# Nanobody variants against murein DD-endopeptidase MepM

The target was murein DD-endopeptidase MepM from Nitrososphaerota: MSSKNSYSLPILKRLITRIDRTSSPAHVGKLKNAVDFLAPIGTPVLAAAEGVVTYVEDRYNIGGPDFSYQKFSNFIVLRHSNDEFSRYDHLNCQSSKVKVNQRVRCGEHIANVGMTGFTFVPHLHFQVFVFTGPNIWVDYVTLAISFVEDV

The starting nanobody, numbered sequentially along its chain, was: EVQLLESGGGEVQPGGSLRLSCAASGFTFSNYYMSWYRQAPGKQREWVSTILADGFKRYAESVKGRFTISRDNAKNTLYLQMSSLRAEDTAVYYCAKVTPSGYSYIGASYSWGQGTLVTVKP

Predicted starting complex, target first:
């Protein structure tokens, strides 16, 4: 299922070293439509569409190549038109530029690339999703992302 | 320490209304998603409604159109306005702070109140 909204790249194209859609070990099951943008730690992360910040976690400074690190990922969630949401993972510790309930514009700098959580290399894990059931942290499906620009 | 204190439960006739409240403390209430759950005797706890930090609302199909979730961030209080109550709405109602325990793979971490009993007479 593809997104109804169009999304801009969450990292400036010239700063992306590689885009991985299917080769990441984390992109299985409902995460199959997630996109990894490899970029150095500290690279600005941009809102992929206008929306409202619904969740911010940026307190962790822990990451590593084991599944036990998953719970230490920093991330931001935005709500967009058509009840679509975007999620931005592996953010650098205390790098959020935004607060819950803040409205953001497309392309606004919201955080920085890090290595928090379960990860092998600096990158942004990006996904667009819709809710499917009661538990909002598990009851969702990722959408095939309609990017404004070819990626 | 996270504390959630529900109130407003009681006995009501079919078709009646109640407003449940949940006083929250021990965390920055405005930053978190909040939910109502309920548990009827002999049943598993079931989801009723969730409100996101920005006010976006979700409802179980069984209560949609009859129940309204809301929050007052200034008072650190979550509400559930229940109307058109039915016998099957009889349950203990729980306020919940629902946070991720990790990514989408690990699920949620819950902090629960002690609950408030709602009884709809047959």
């Amino acid at each position: 299922m593809s997104s109804k909204n169009s999304y801009s790249l969450p990292i400036l194209k010239r700063l992306i070293t590689r885009i991985d859609r299917t080769s990441s070990p984390a992109h299985v099951g409902k995460l199959k439509n997630a996109v990894d943008f490899l970029a150095p730690i500290g690279t600005p992360v941009l809102a992929a569409a206008e929306g409202v910040v619904t969740y911010v976690e940026d307190r962790y400074n822990i990451g590593g190549p084991d599944f036990s690190y998953q719970k230490f990922s920093n991330f931001i969630v935005l709500r967009h038109s058509n009840d679509e949401f975007s999620r931005y993972d592996h953010l650098n510790c205390q790098s959020s530029k935004v607060k819950v309930n803040q409205r953001v514009r497309c392309g606004e700098h919201i955080a920085n690339v890090g290595m928090t959580g379960f990860t092998f290399v600096p990158h942004l894990h990006f996904q667009v999703f819709v809710f499917t059931g009661p538990n909002i942290w598990v009851d969702y499906v990722t959408l095939a992302i309609s990017f404004v620009e070819d990626v | 320490e996270v504390q959630l204190l529900e109130s407003g439960g009681g006995e009501v006739q079919p078709g009646g209304s109640l407003r449940l409240s949940c006083a929250a403390s021990g965390f920055t209430f405005s930053n978190y998603y909040m939910s109502w759950y309920r548990q009827a005797p002999g049943k598993q706890r079931e989801w009723v409604s969730t409100i996101l930090a920005d006010g976006f609302k979700r409802y179980a199909e069984s209560v949609k159109g009859r129940f309204t979730i809301s929050r007052d961030n200034a008072k650190n209080t979550l509400y559930l306005q229940m109307s058109s109550l039915r016998a099957e709405d009889t349950a203990v109602y729980y306020c919940a702070k629902v946070t991720p325990s990790g990514y989408s793979y690990i699920g949620a971490s819950y902090s629960w109140g002690q609950g408030t009993l709602v009884t709809v007479k047959p």

All structures and binding effects described here were predicted by computation, not measured.

## CDR2 and the far end of CDR3

The first candidate, p.Phe56Lys, replaced a CDR2 ring that lay against target Arg79, Asp83 and Phe85. It was predicted to be severely damaging relative to the starting design, which remained the baseline. No reliable binding pose emerged. Lysine probably sacrificed aromatic packing while bringing a positive charge close to the target's arginine.

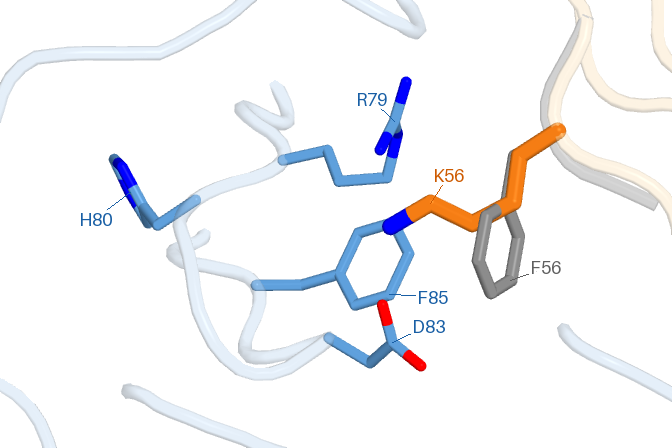
The p.Phe56Lys variant laid onto the baseline pose, with the old side chain gray, the new one orange, and target Arg79, His80, Asp83 and Phe85 blue. The close-ups each come from a single predicted structure, whose polar contacts are dashed; only those that persist from model to model count as bonds in the text.

In CDR3, p.Ala108Asn put an amide in place of a methyl group resting on target Trp137. The replacement was predicted to be tolerated, performing about as well as the baseline, and was not kept. Asparagine still met the tryptophan. Binder Tyr110 lost its hydrogen bond to target Asn135, perhaps offset by new contacts from binder Val98 and Gly102.

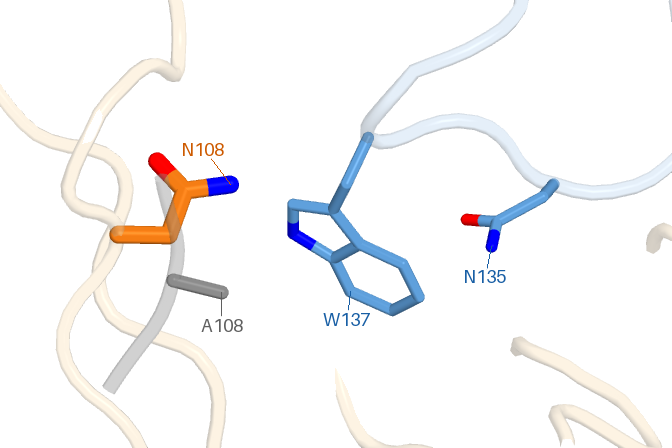
The p.Ala108Asn replacement beside target Asn135 and Trp137.

Nearby, p.Ile106Tyr enlarged a residue that only grazed target Gln70. This candidate outperformed the baseline in silico and took its place. The tyrosine itself merely brushed target Val138, but binder Val98 and Tyr103 gained packing against target Trp137 and His125, respectively, while binder Asn31 left target Val100. The benefit may therefore have come indirectly, through a resettling of the loop.

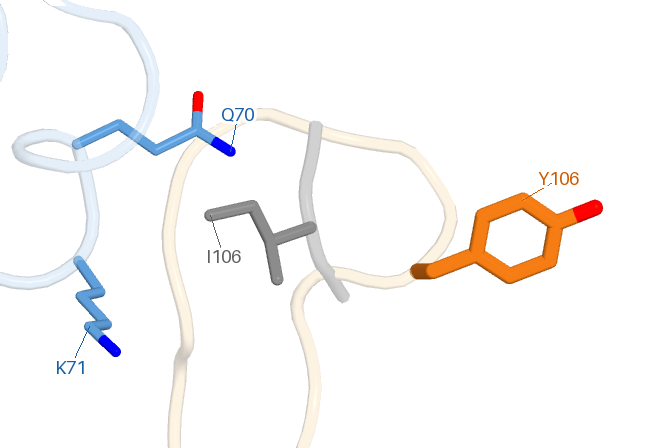
The p.Ile106Tyr replacement with target Gln70 and Lys71.

## Around target Thr54

The CDR1 replacement p.Tyr33Leu removed a ring that hydrogen-bonded to target Thr54 and packed against Thr54, Tyr55, Ile136 and Trp137. It underperformed in silico and was dropped. Of those target partners, leucine retained only Ile136 and Trp137, and binder Leu52, Asp54 and Val98 each lost a packing contact. Despite some gains elsewhere, the branched side chain may have disturbed how its neighbours were seated.

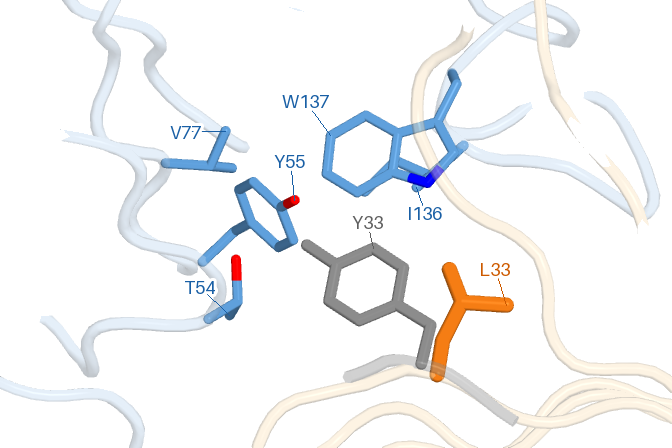
The p.Tyr33Leu replacement among target Thr54, Tyr55, Ile136 and Trp137.

With p.Asp54Thr, CDR2 gave up a residue that touched target Val52 and Thr54 and formed a salt bridge with target Arg79. The predicted damage was large, and the baseline stood. The complex could not be modelled with confidence. Neutral threonine cannot form a salt bridge, which suggested that the charge pair helped anchor this loop.

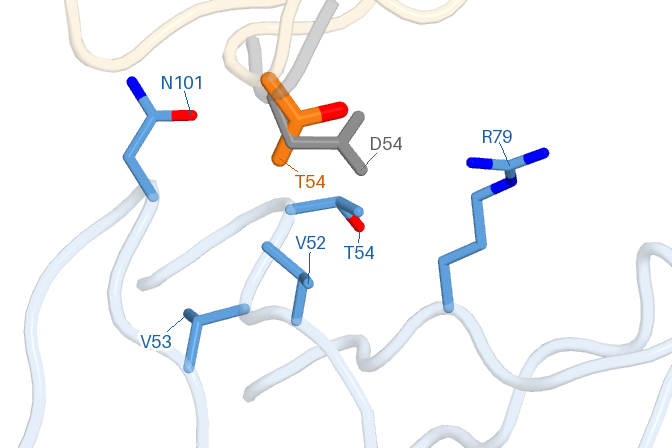
The p.Asp54Thr replacement near target Val52, Thr54 and Arg79.

## Along CDR3

The next candidate, p.Tyr105His, changed a ring in only marginal contact with target Lys30 and Val138. It outperformed in silico, and the replacement joined p.Ile106Tyr in the baseline. His105 made a backbone hydrogen bond to target Lys30, packed against target Leu31 and Arg87, and hydrogen-bonded to target Tyr140. Binder Tyr106 also settled onto target Lys30 and Leu31, although binder Tyr103 left target Asp89 and His125. The smaller ring, able to donate or accept hydrogen bonds, apparently suited this partly polar site.

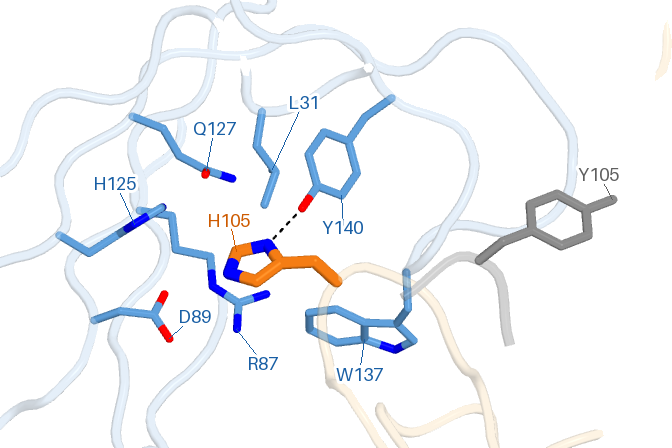
The p.Tyr105His replacement, with the old binder laid onto the new pose, among target Leu31, Arg87 and Tyr140.

In p.Pro100Leu, the residue replaced was a proline nestled against three target aromatics, Tyr55, Phe75 and Trp137. The change was predicted to be damaging and was not retained. Leucine kept the first two partners and added a backbone hydrogen bond to target Tyr55, but lost the tryptophan. Binder Val98, Ser104 and His105 also lost hydrogen bonds. Proline's compact ring probably both fitted the aromatic cluster and restrained the loop's backbone.

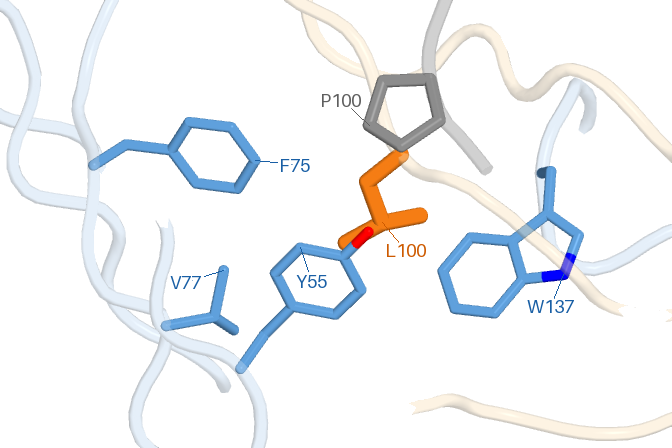
The p.Pro100Leu replacement against target Tyr55, Phe75 and Trp137.

Two positions along, p.Gly102Arg added a long, charged side chain where glycine had skimmed target Gln70 and Lys71. The candidate underperformed in silico, so glycine stayed. Arginine packed against target Lys71, and their backbones formed a hydrogen bond, but two positive charges now lay close together. Repulsion may have outweighed the added contacts, and losing glycine's flexibility could have contributed.

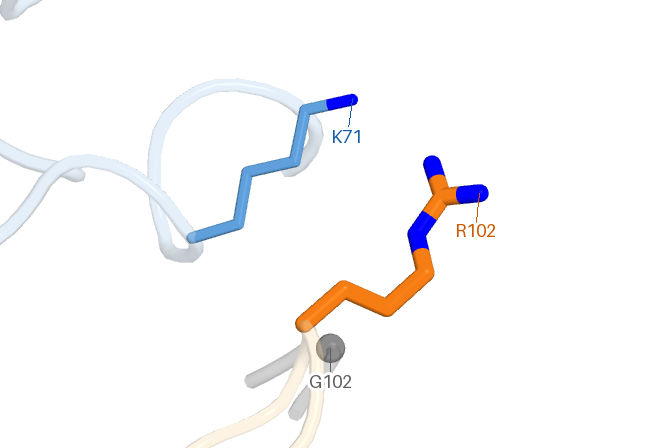
The p.Gly102Arg replacement next to target Lys71.

The replacement p.Ala108Asn then returned on the baseline carrying His105 and Tyr106, where alanine still rested on target Trp137. Here it was predicted to be strongly damaging and was discarded. Asparagine found no stable partner, and hydrogen bonds from binder Val98, Ser104 and His105 to target Trp137, Arg87 and Lys30 disappeared. The altered CDR3 seemingly had less room for an amide: tolerance in one background need not transfer to another.

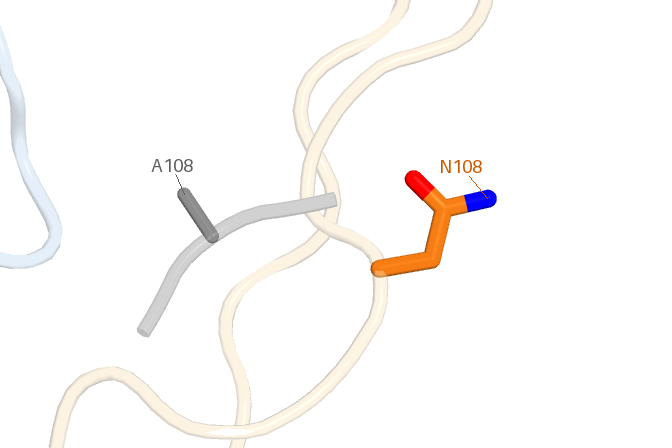
The p.Ala108Asn replacement, with the old binder laid onto the new pose and no target residue near enough to draw.

## Across the three binding loops

In CDR1, p.Tyr32Met exchanged a ring lying against target Tyr55 for a flexible chain. Predicted to be tolerated but not advantageous, it left the baseline unchanged. Methionine made only glancing contact with that tyrosine, while binder Gly102 gained a backbone hydrogen bond with target Lys71. Either the ring contact contributed little or the new bond compensated.

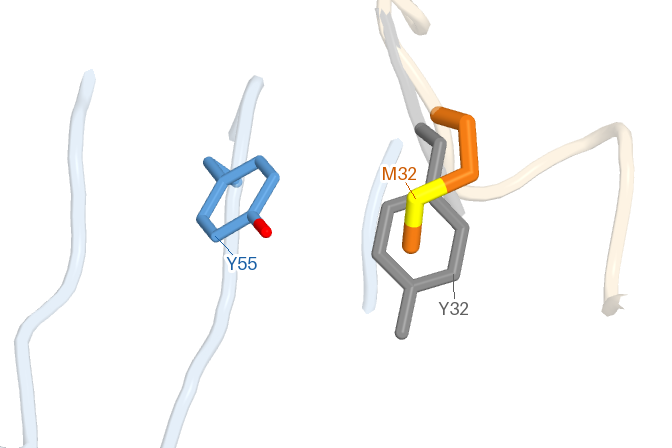
The p.Tyr32Met replacement beside target Tyr55.

Another candidate combined p.Ala53Gln, at a CDR2 position lightly touching target Thr54 and Val100, with p.Ala108Ile, at the CDR3 contact with target Trp137. It underperformed greatly in silico, and neither replacement was kept. Glutamine hydrogen-bonded to the backbone of target Thr54 and leaned on Val100, while isoleucine reached target Asn135, Trp137 and Val138. However, binder Tyr32 and Tyr33 lost their packing on target Tyr55, as did binder Asp54 on target Thr54. Added bulk may have displaced these neighbours, though neither replacement could be blamed individually.

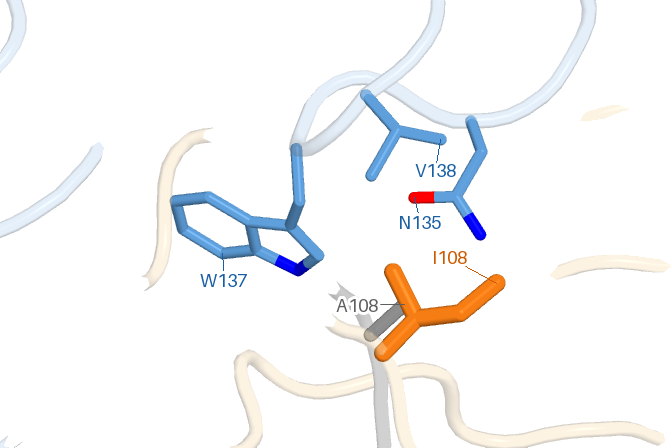
The p.Ala108Ile replacement with target Asn135, Trp137 and Val138.

The pair p.Tyr33Ala and p.Ser104Gly trimmed two side chains. In CDR1, tyrosine had contacted target Thr54, Tyr55, Ile136 and Trp137; in CDR3, serine had hydrogen-bonded to target Arg87. The combination was predicted to be advantageous and became the baseline. Alanine only brushed target Ile136, while glycine made a backbone hydrogen bond to target Gln70, which binder Tyr103 no longer packed against. Binder His105 gained packing on target Tyr140. A more flexible CDR3 may have seated better, but neither replacement was tested alone, and the contacts did not explain why losing the tyrosine was affordable.

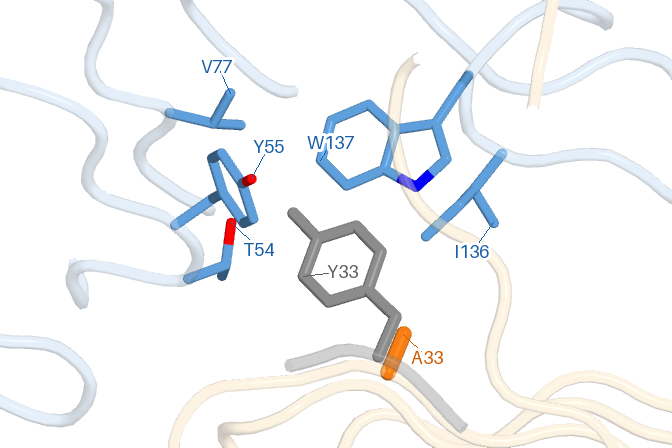
The p.Tyr33Ala replacement among target Thr54, Tyr55, Ile136 and Trp137.

Next, p.Pro100Ala shrank the CDR3 residue lodged against target Tyr55, Phe75 and Trp137. It underperformed by a wide margin in silico and was set aside. Alanine reached only the tryptophan, and a new backbone hydrogen bond between binder Gly102 and target Lys71 did not rescue it. A methyl group was probably too small to span the three rings.

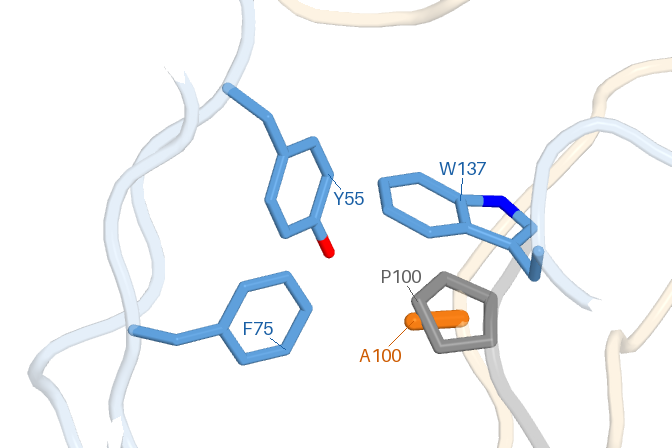
The p.Pro100Ala replacement facing target Tyr55, Phe75 and Trp137.

Together, p.Ala53Tyr and p.Thr99Val altered a CDR2 alanine with a backbone hydrogen bond to target Asn101 and a CDR3 threonine at the edge of target Trp137. They were predicted to be highly damaging, and the baseline held. No dependable pose was available to explain the result. Crowding by the tyrosine was plausible, but so was a cost from losing threonine's hydroxyl.

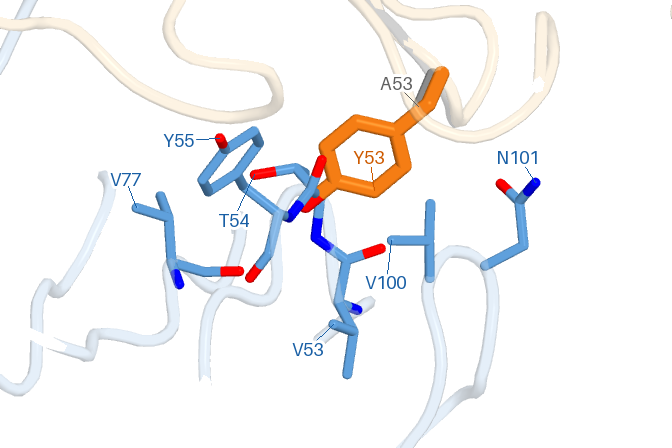
The p.Ala53Tyr replacement, with the variant laid onto the baseline pose, near target Thr54, Val100 and Asn101.

The CDR2 replacement p.Arg58Gly removed a side chain that lay against target Phe131 and hydrogen-bonded to the backbone of target Gly133. In silico, this candidate underperformed severely, so arginine remained. Glycine made no lasting contact, and binder Val98, His105 and Tyr106 each lost an interaction. Arginine's long reach may have steadied the whole nanobody, including CDR3.

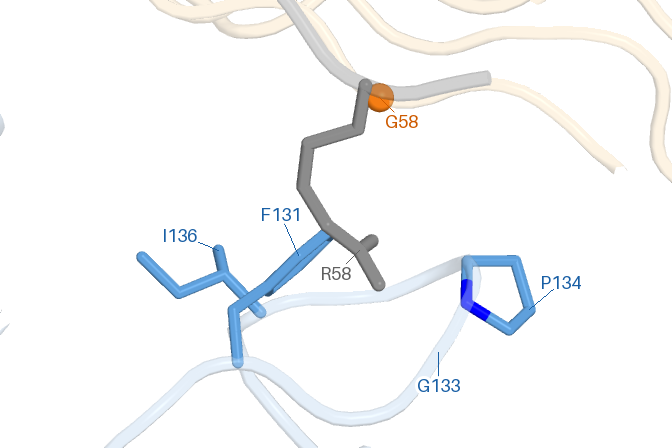
The p.Arg58Gly replacement near target Phe131, Gly133, Pro134 and Ile136.

With p.Pro100Phe, an aromatic ring replaced the proline that met target Tyr55, Phe75 and Trp137. It was predicted to be very damaging and was not adopted. Phenylalanine packed only against target Phe75. Binder Val98 lost its hydrogen bond to target Trp137, and binder His105 lost contacts with target Lys30 and Arg87. As with leucine and alanine, a hydrophobic side chain apparently could not substitute for proline's shape and rigidity.

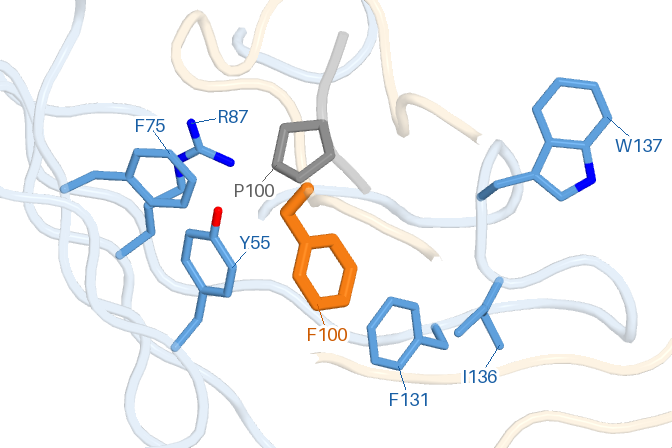
The p.Pro100Phe replacement amid target Tyr55, Phe75, Arg87 and Trp137.

## The interface as a whole

The best design carried p.Tyr33Ala, p.Ser104Gly, p.Tyr105His and p.Ile106Tyr. It far outperformed the starting nanobody in silico and had a confidently modelled interface.

Its sequence was: EVQLLESGGGEVQPGGSLRLSCAASGFTFSNYAMSWYRQAPGKQREWVSTILADGFKRYAESVKGRFTISRDNAKNTLYLQMSSLRAEDTAVYYCAKVTPSGYGHYGASYSWGQGTLVTVKP

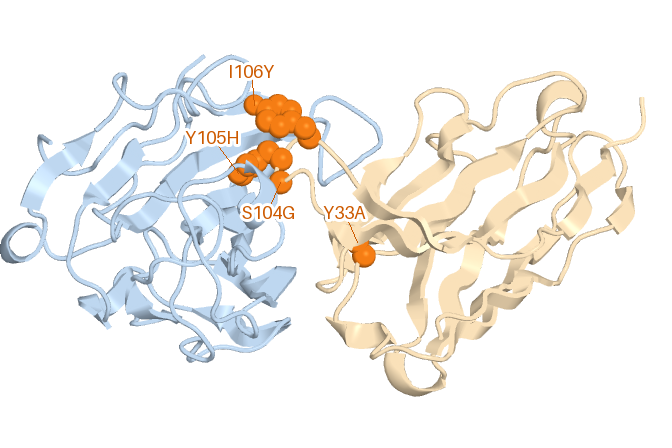
The final complex, with the target pale blue, the binder pale orange, and side chains differing from the start as orange spheres.

In CDR2, the predictions favored an acidic Asp54 opposite target Arg79, an aromatic Phe56 against target Arg79 and Phe85, and a long, hydrogen-bonding Arg58 reaching target Phe131 and Gly133. In CDR3, they favored rigid Pro100 in the target's aromatic cluster, with small Ala108 and the Val98 backbone engaging target Trp137. They also preferred the compact, polar ring of His105 near target Arg87 and Tyr140, with aromatic Tyr106 beside it on the binder. Small residues at binder positions 33 and 104 were favored as a pair, and position 32 did not need a ring.

The predictions argued against positive charge at binder positions 56 and 102, leucine at 33, and every tested substitute for Pro100. They also disfavored both combinations that enlarged Ala53, and asparagine at 108 once His105 and Tyr106 were present. Overall, they favored keeping the CDR2 anchors and the seating of CDR3 over adding contacts through larger side chains.